The starting design is a nanobody that sits against strands, loops and a helix of its target, a DUF2190 domain-containing protein. All structures and effects on binding described here are computed by a structure prediction model, not measured in a laboratory.

Target: MTDISITSTSVVGDGSGKRSFGTAGEAITAGQAVYLDAAVNKWKLADSDSVVAGANKAGGIALNGAALNQPVVVQVEGDLTINAVLTKGSAYYLSETPGGIQPVADLTSGENVCQLGIAKSTSVLAVRIVAPGVAV

Starting nanobody: EVQVVESGGGLVQPGGSLRLSCAASGFTSSFDILLSGWYRQAPGNQHERVAIIDRVGGTAYPDSVKGRFTISRDNAKNTGYLQMNSLKSEDTAVYYCAAIDFSTEKGKYWGQGTQVTVSS

The two are predicted to dock like this:
Amino acid sequence: MTDISITSTSVVGDGSGKRSFGTAGEAITAGQAVYLDAAVNKWKLADSDSVVAGANKAGGIALNGAALNQPVVVQVEGDLTINAVLTKGSAYYLSETPGGIQPVADLTSGENVCQLGIAKSTSVLAVRIVAPGVAV
Amino acid sequence: EVQVVESGGGLVQPGGSLRLSCAASGFTSSFDILLSGWYRQAPGNQHERVAIIDRVGGTAYPDSVKGRFTISRDNAKNTGYLQMNSLKSEDTAVYYCAAIDFSTEKGKYWGQGTQVTVSS
């Protein structure tokens, strides 16, 4: 199905959330879901159907674009304006597309369940990541 | 131990209705952390997911049952439901409930299944 469409230049954190500062382990754009690869201590795109250790549980959502080895700021918790058309009150999940975010309707068999947050409005995602480690 | 148990299956004529129940017990936390689903399997076929309801009430259905099946839950009773209307012979299958408990690592639980048969 369809990941939400994010305009990366319009992604804004609210300044009061929890953030992590780090280094990109691959190319990342703002608004993508990312995980911290503990073996190299770098952020990479998360992917709900990945078999790479840790990759199917996002650690946060990137606030800026970063090329390999460039600085990235990751929103771990708190409100995030992502300039996407969200449905208020709906939960959003890690997608099988690397870095992608999708509604519950688009979860399919074999995808690891990783809730990224709940929409507070049509453009603001309240990031609160919960991943029990099981596929849908 | 968390358990889910299905009930409500049976024999019904085409065009009829059934309501399946999925009773959940043994949770260490409240119901609002569950993502629930209904699946079915006919002989010789793979499992087909027929409904999901997530922690905030969002639902999803495949085209094969959309408009005919409705998933719901009663949080006070820790029970999920699948209302199946306008049943067709191709809906004949064993129906399974599954629940994902977001508070428990690896917390996914399956029921044993309940048979639904749609025939004249």
């Amino acid at each position: 199905m369809t990941d939400i469409s994010i305009t990366s230049t319009s992604v804004v954190g609210d300044g009061s959330g929890k953030r992590s500062f780090g280094t990109a382990g691959e190319a990342i754009t703002a608004g993508q879901a990312v995980y911290l690869d503990a073996a190299v201590n770098k952020w990479k795109l998360a992917d709900s159907d990945s078999v790479v250790a840790g990759a199917n549980k996002a650690g946060g959502i990137a606030l800026n674009g970063a090329a390999l080895n460039q600085p990235v700021v990751v929103q771990v918790e708190g409100d995030l304006t992502i300039n996407a058309v969200l449905t208020k009150g709906s939960a959003y999940y890690l997608s099988e597309t690397p870095g992608g975010i999708q509604p519950v309707a688009d979860l399919t068999s074999g995808e690891n369940v990783c809730q990224l947050g709940i929409a507070k409005s049509t453009s603001v995602l309240a990031v609160r990541i919960v991943a029990p480690g099981v596929a849908v | 131990e968390v358990q889910v148990v299905e009930s409500g299956g049976g024999l019904v004529q085409p065009g009829g209705s059934l309501r399946l129940s999925c009773a959940a017990s043994g949770f260490t936390s409240s119901f609002d952390i569950l993502l629930s689903g209904w699946y079915r399997q006919a002989p010789g076929n793979q499992h087909e997911r027929v409904a999901i309801i997530d922690r905030v009430g969002g639902t999803a259905y495949p085209d094969s049952v959309k408009g005919r099946f409705t998933i719901s839950r009663d949080n006070a009773k820790n029970t999920g439901y699948l209302q199946m209307n306008s049943l067709k012979s191709e809906d004949t299958a064993v129906y399974y409930c599954a629940a994902i408990d977001f508070s428990t690592e690896k917390g996914k639980y399956w029921g044993q299944g309940t048979q639904v048969t749609v025939s004249s």

Numbering is sequential along each chain, not an antibody scheme. The binder's CDR2 loop covers target Ala91, Tyr93 and Val104, while CDR3 follows the target loop around Pro132. Framework Arg49 hydrogen-bonds to the backbone of target Leu107. Each candidate edits the template, meaning the best binder so far, and is compared with it.

## Candidate 1

What do V56I, A60V, F102Y and E105L do? The original residues respectively meet target Ala91, Ala105, the Val130 patch and, through a salt bridge, Lys57.

Result: The candidate ranks far lower, with no reliable pose. Added bulk and the lost charge may both contribute.

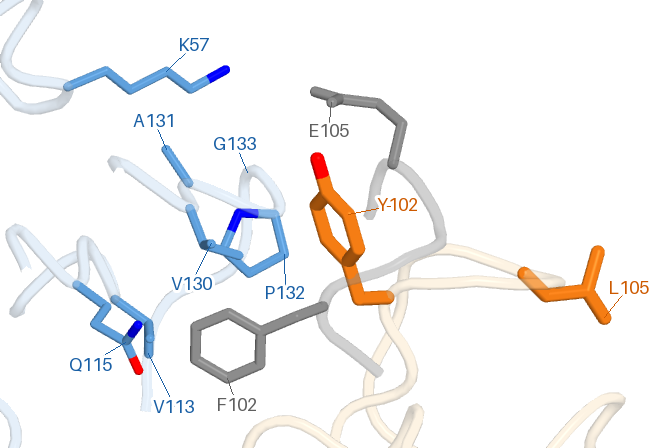
F102Y and E105L near target Val130 and Lys57, with old side chains gray, new ones orange and target residues blue. Throughout, dashed lines are the polar contacts of just the one model drawn; a bond that most other predictions lack is treated as absent in the text.

## Candidate 2

How do I52F, D54K, A60K and G107N fare? Asp54 hydrogen-bonds to target Tyr93, Ala60 rests on target Ala105, and the other two only graze the surface.

Result: The modelled interface deteriorates sharply, and placement becomes uncertain. Two lysines may suit this largely uncharged patch poorly.

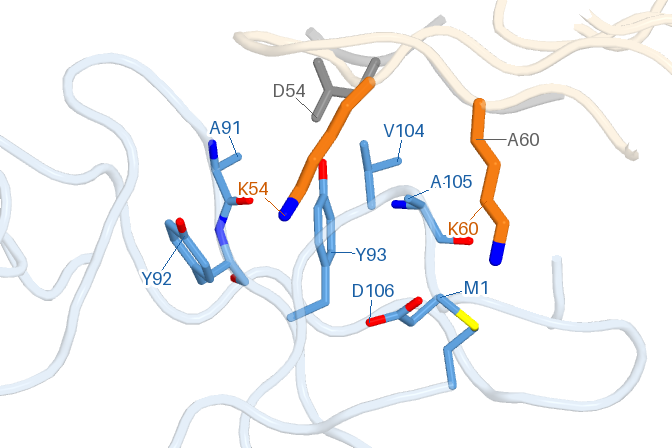
D54K and A60K, overlaid on the template's pose, near target Tyr93 and Ala105.

## Candidate 3

What follows from I52Q and V56N? Ile52 skims target Val104 and Val136, while Val56 lies against target Ser90, Ala91 and Ile118.

Result: The pair comes out behind in the prediction. The binder sits differently, with Gln52 hydrogen-bonding to target Ser50 and Val51's backbone. Polar amides may fit the original, mostly hydrophobic site less well.

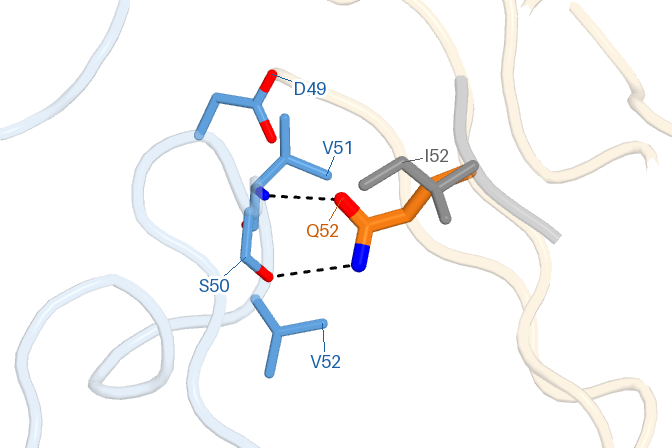
I52Q near target Ser50 and Val51, with the old binder overlaid on the new pose.

## Candidate 4

Do R55K and I100V matter? Arg55 hydrogen-bonds to target Gln115, and Ile100 contacts target Pro132 and Val134.

Result: The change is computed to be unfavorable. Val100 keeps both partners, but Lys55 has no stable contact and binder Lys108 stops packing against target Val134. New packing by binder Leu34 and Leu35 apparently cannot compensate.

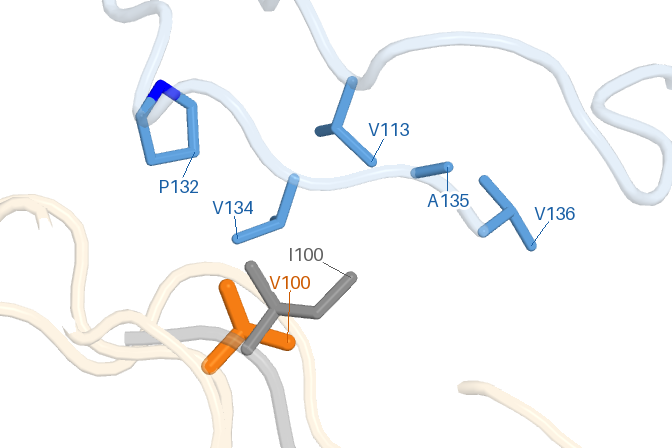
I100V beside target Pro132 and Val134.

## Candidate 5

What about R55L and A60G, where Arg55 bonds to target Gln115 and Ala60 rests on target Ala105?

Result: This candidate comes out ahead in the prediction and becomes the template. Both new residues merely brush those partners, while binder Leu35 gains packing against target Tyr93. Smaller side chains may let the binder settle differently, though neither edit is isolated.

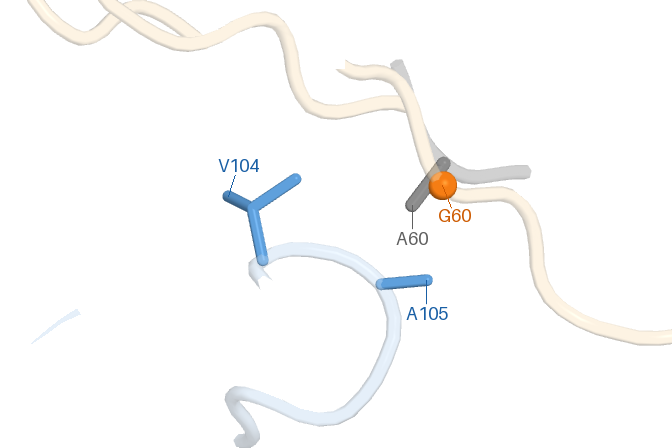
A60G beside target Val104 and Ala105.

## Candidate 6

How do D54L and I100F compare? Asp54 engages target Tyr93 and Val104, and Ile100 meets target Pro132 and Val134.

Result: They rank far lower, without a dependable pose. Leucine cannot make aspartate's hydrogen bond, and phenylalanine may crowd the target loop.

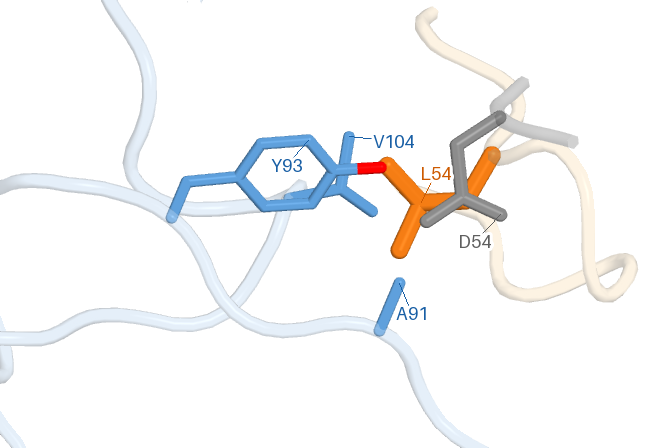
D54L, overlaid on the template's pose, near target Tyr93 and Val104.

## Candidate 7

What do I52Y and T59W bring? Ile52 leans on target Val104, while Thr59 skims target Val104 and Ala105.

Result: The modelled interface deteriorates greatly. Tyr52 adds a hydrogen bond to target Ala105's backbone, Trp59 remains peripheral, and binder Leu35 trades target Tyr93 for Val113. That shift may matter, but the contacts do not clearly explain so large a drop.

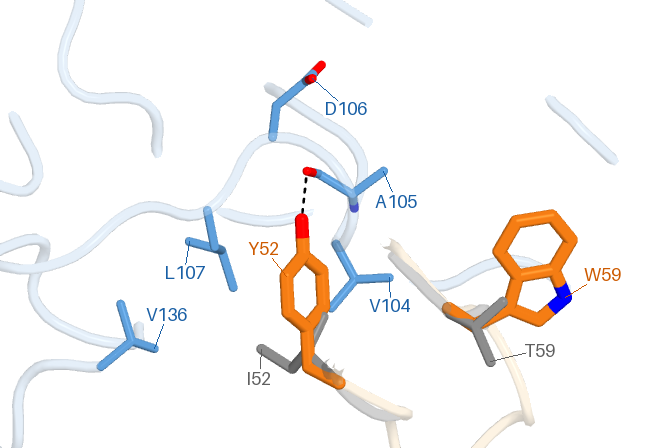
I52Y and T59W beside target Val104 and Ala105.

## Candidate 8

What happens with D54F, G60F, F102L and K108E? The original residues respectively bond to target Tyr93, brush Ala105, cover the Val130 patch and lie along Val134.

Result: The set is computed to be strongly unfavorable, with no trustworthy pose. Two new rings near the target helix may be hard to accommodate.

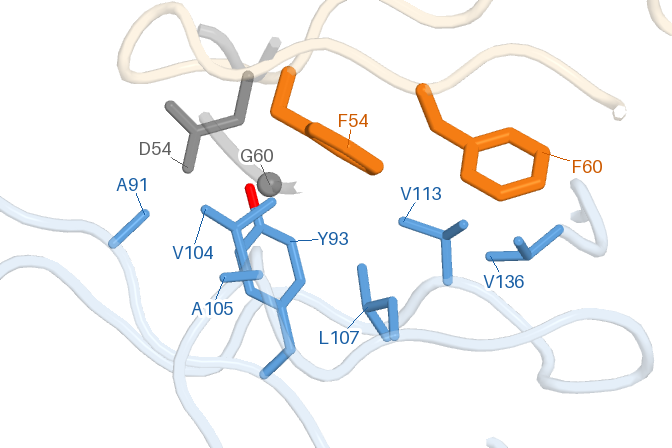
D54F and G60F near target Tyr93, Val104 and Ala105.

## Candidate 9

Where do L35F, D54W, T59F and K108W lead? Leu35 and Asp54 share target Tyr93, Thr59 grazes the target helix, and Lys108 contacts target Val134 and Ala135.

Result: The candidate falls far behind in the prediction and has no clear placement. Four aromatic side chains may overfill the interface.

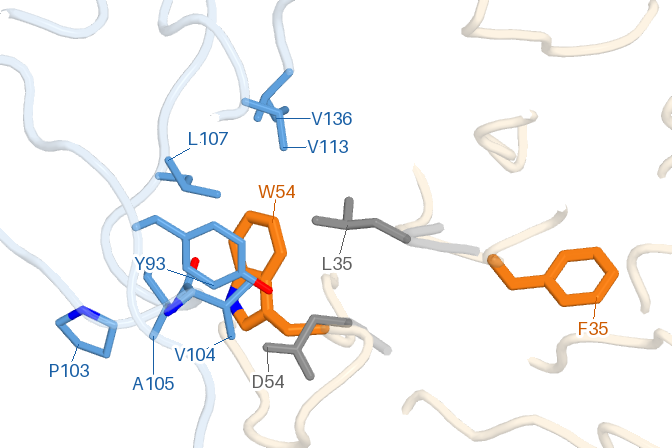
D54W and L35F, overlaid on the template's pose, near target Tyr93 and Val104.

## Candidate 10

What changes with I100V and K106S? Ile100 touches target Pro132 and Val134, and Lys106 shares a backbone hydrogen bond with that proline.

Result: The pair ranks lower. These contacts all persist, leaving the drop unexplained, although valine may fill the space less snugly.

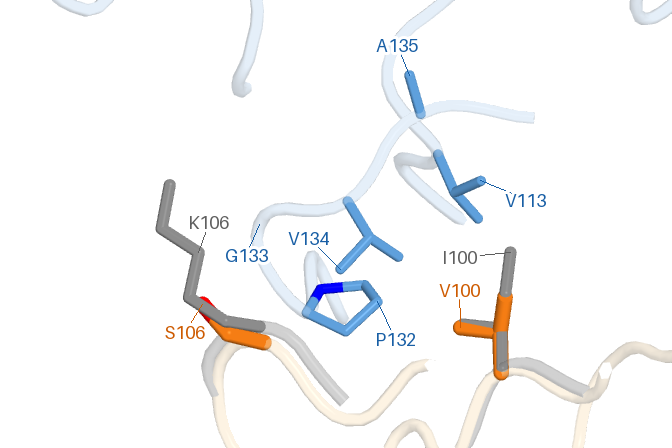
I100V and K106S beside target Pro132 and Val134.

## Candidate 11

How do L35W and G107I fare, given that Leu35 meets target Tyr93 and Gly107 skims target Pro132 and Val134?

Result: They come out far behind in the prediction, with the pose uncertain. Both add considerable volume, so crowding is plausible.

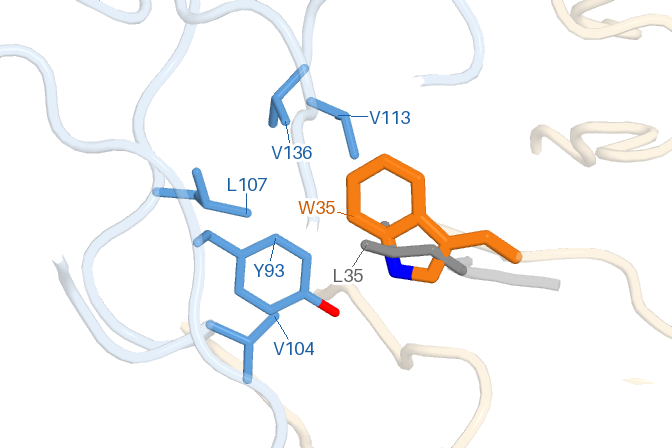
L35W near target Tyr93 and Val113.

## Candidate 12

What about G58L with I100V? Gly58 brushes target Val104, and Ile100 rests on target Pro132 and Val134.

Result: This candidate ranks far lower and lacks a reliable pose. Earlier Val100 candidates keep theirs, which casts suspicion on Leu58, perhaps through bulk or reduced backbone freedom.

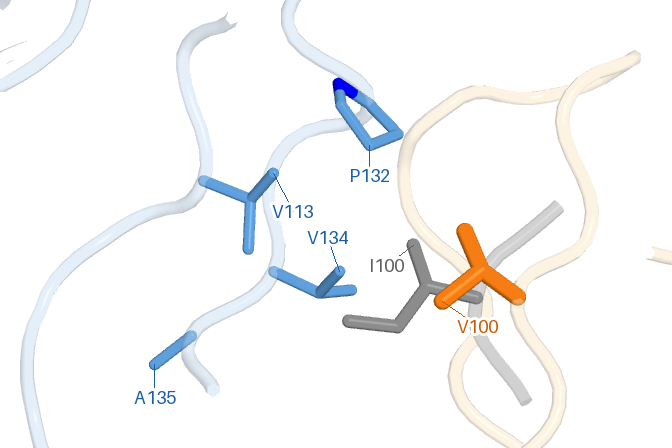
I100V, overlaid on the template's pose, near target Pro132 and Val134.

## Candidate 13

What do L35F, D54H, V56Y and F102V do? Leu35 and Asp54 contact target Tyr93, Val56 target Ala91, and Phe102 the target's Val130 patch.

Result: The modelled interface deteriorates severely, leaving no convincing pose. Three new rings around target Tyr93 and Ala91 may disrupt the fit.

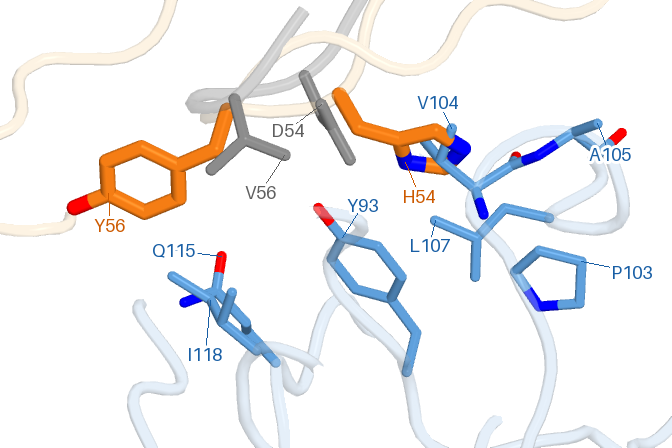
V56Y and D54H, overlaid on the template's pose, near target Tyr93 and Ile118.

## Candidate 14

What follows from V56P, G58D, F102A and K106G? Val56 contacts target Ser90, Ala91 and Ile118, and Gly58 grazes target Val104. Phe102 covers target Val113, Gln115, Val130 and Pro132, while Lys106 bonds to that proline's backbone.

Result: The set is computed to be favorable and becomes the template. Pro56 retains target Ala91, Asp58 hydrogen-bonds to target Ser90, and Gly106 keeps the backbone bond, which needs no side chain. Ala102 hardly reaches the surface and binder Ile100 loses target Pro132, but binder Leu34 gains target Val130 and Pro132, and binder Leu35 gains target Val113. Removing the ring may admit these CDR1 leucines, though no single edit can be credited.

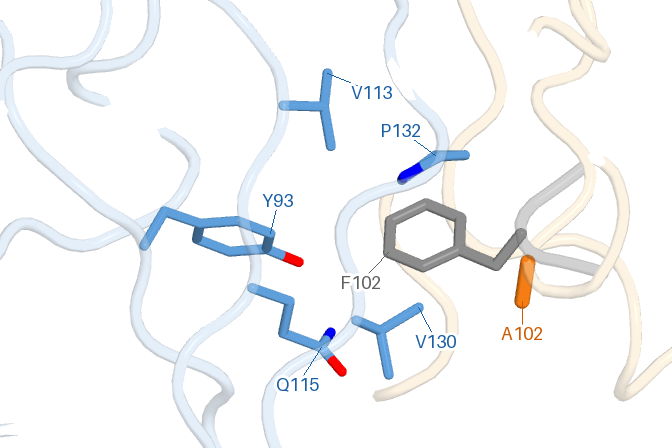
F102A near target Val113, Val130 and Pro132.

## Candidate 15

How do L34F and K108L compare? Leu34 meets target Gln115, Val130 and Pro132, while Lys108 lies on target Val134 and hydrogen-bonds to Ala135's backbone.

Result: They come out behind in the prediction. Phe34 adds target Val113, and Leu108 keeps the packing but loses the hydrogen bond. That loss may outweigh the extra hydrophobic contact.

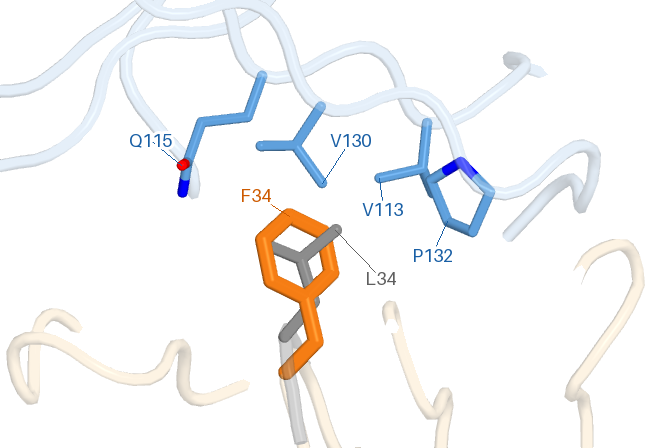
L34F beside target Val113, Val130 and Pro132.

## Candidate 16

What happens with I52F and E105S? Ile52 sits against target Val104 and Val136, and Glu105 pairs with target Lys57.

Result: The edits are computed to be highly unfavorable, and placement is uncertain. Serine cannot form the salt bridge, and phenylalanine may fit the valines poorly.

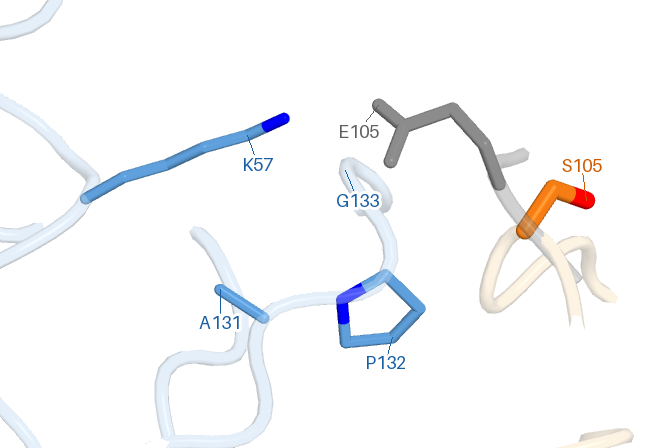
E105S, overlaid on the template's pose, near target Lys57.

## Candidate 17

Where do L34Y, D58S, G60R and A102L lead? Leu34 covers the target's Val130 patch, which Ala102 only skims. Asp58 bonds to target Ser90, and Gly60 brushes target Ala105.

Result: The candidate ranks far lower. Arg60 gains a salt bridge to target Asp106 and Leu102 occupies the patch, but Tyr34 has no lasting contact and Ser58 loses the hydrogen bond. The losses seem to outweigh the gains.

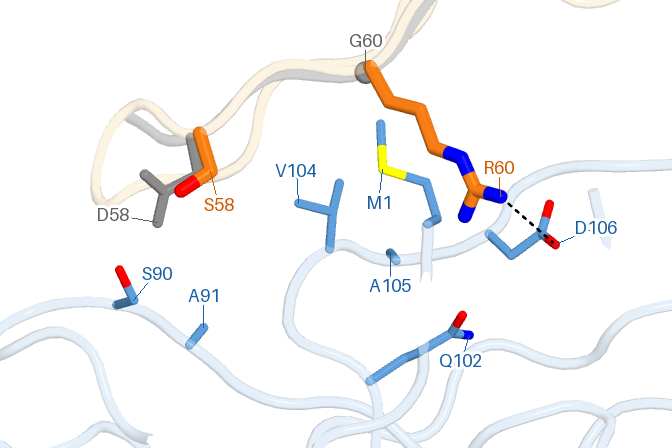
G60R and D58S near target Asp106 and Ser90.

## What the target favors

Candidate 14 is the best overall, ranking far higher than the start with a confidently predicted interface. It carries R55L, V56P, G58D, A60G, F102A and K106G.

Final nanobody: EVQVVESGGGLVQPGGSLRLSCAASGFTSSFDILLSGWYRQAPGNQHERVAIIDLPGDTGYPDSVKGRFTISRDNAKNTGYLQMNSLKSEDTAVYYCAAIDASTEGGKYWGQGTQVTVSS

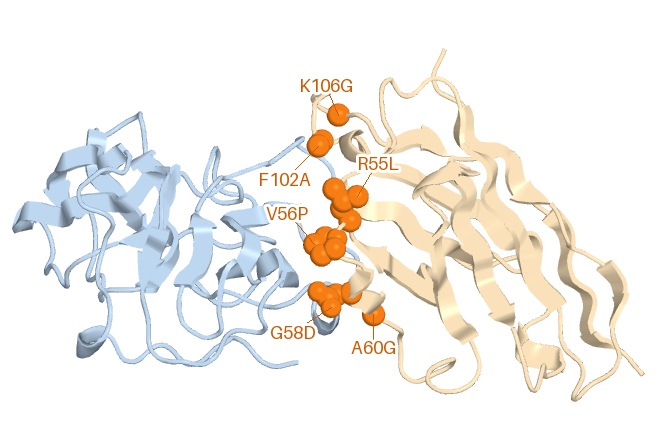
The final complex, with the target pale blue, the binder pale orange and side chains that differ from the start as orange spheres.

The predictions favor medium-sized aliphatic side chains on the target's hydrophobic surface: binder Leu34 on target Val130 and Pro132, Leu35 on target Tyr93 and Val113, Ile52 on target Val104 and Val136, and Ile100 on target Val134. Binder Tyr39 and Pro56 add further packing.

Around this core, they favor specific polar pairs: binder Asp54 with target Tyr93, Asp58 with target Ser90, Glu105 with target Lys57, and Arg49 and Lys108 with the target backbone. Small residues suffice at binder positions 60, 102 and 106.

They disfavor replacing binder Asp54, Ile100, Glu105 or Lys108, placing aromatics at 35, 52 or 59, and enlarging position 60. Because every candidate combines edits, these preferences are inferred from patterns across candidates.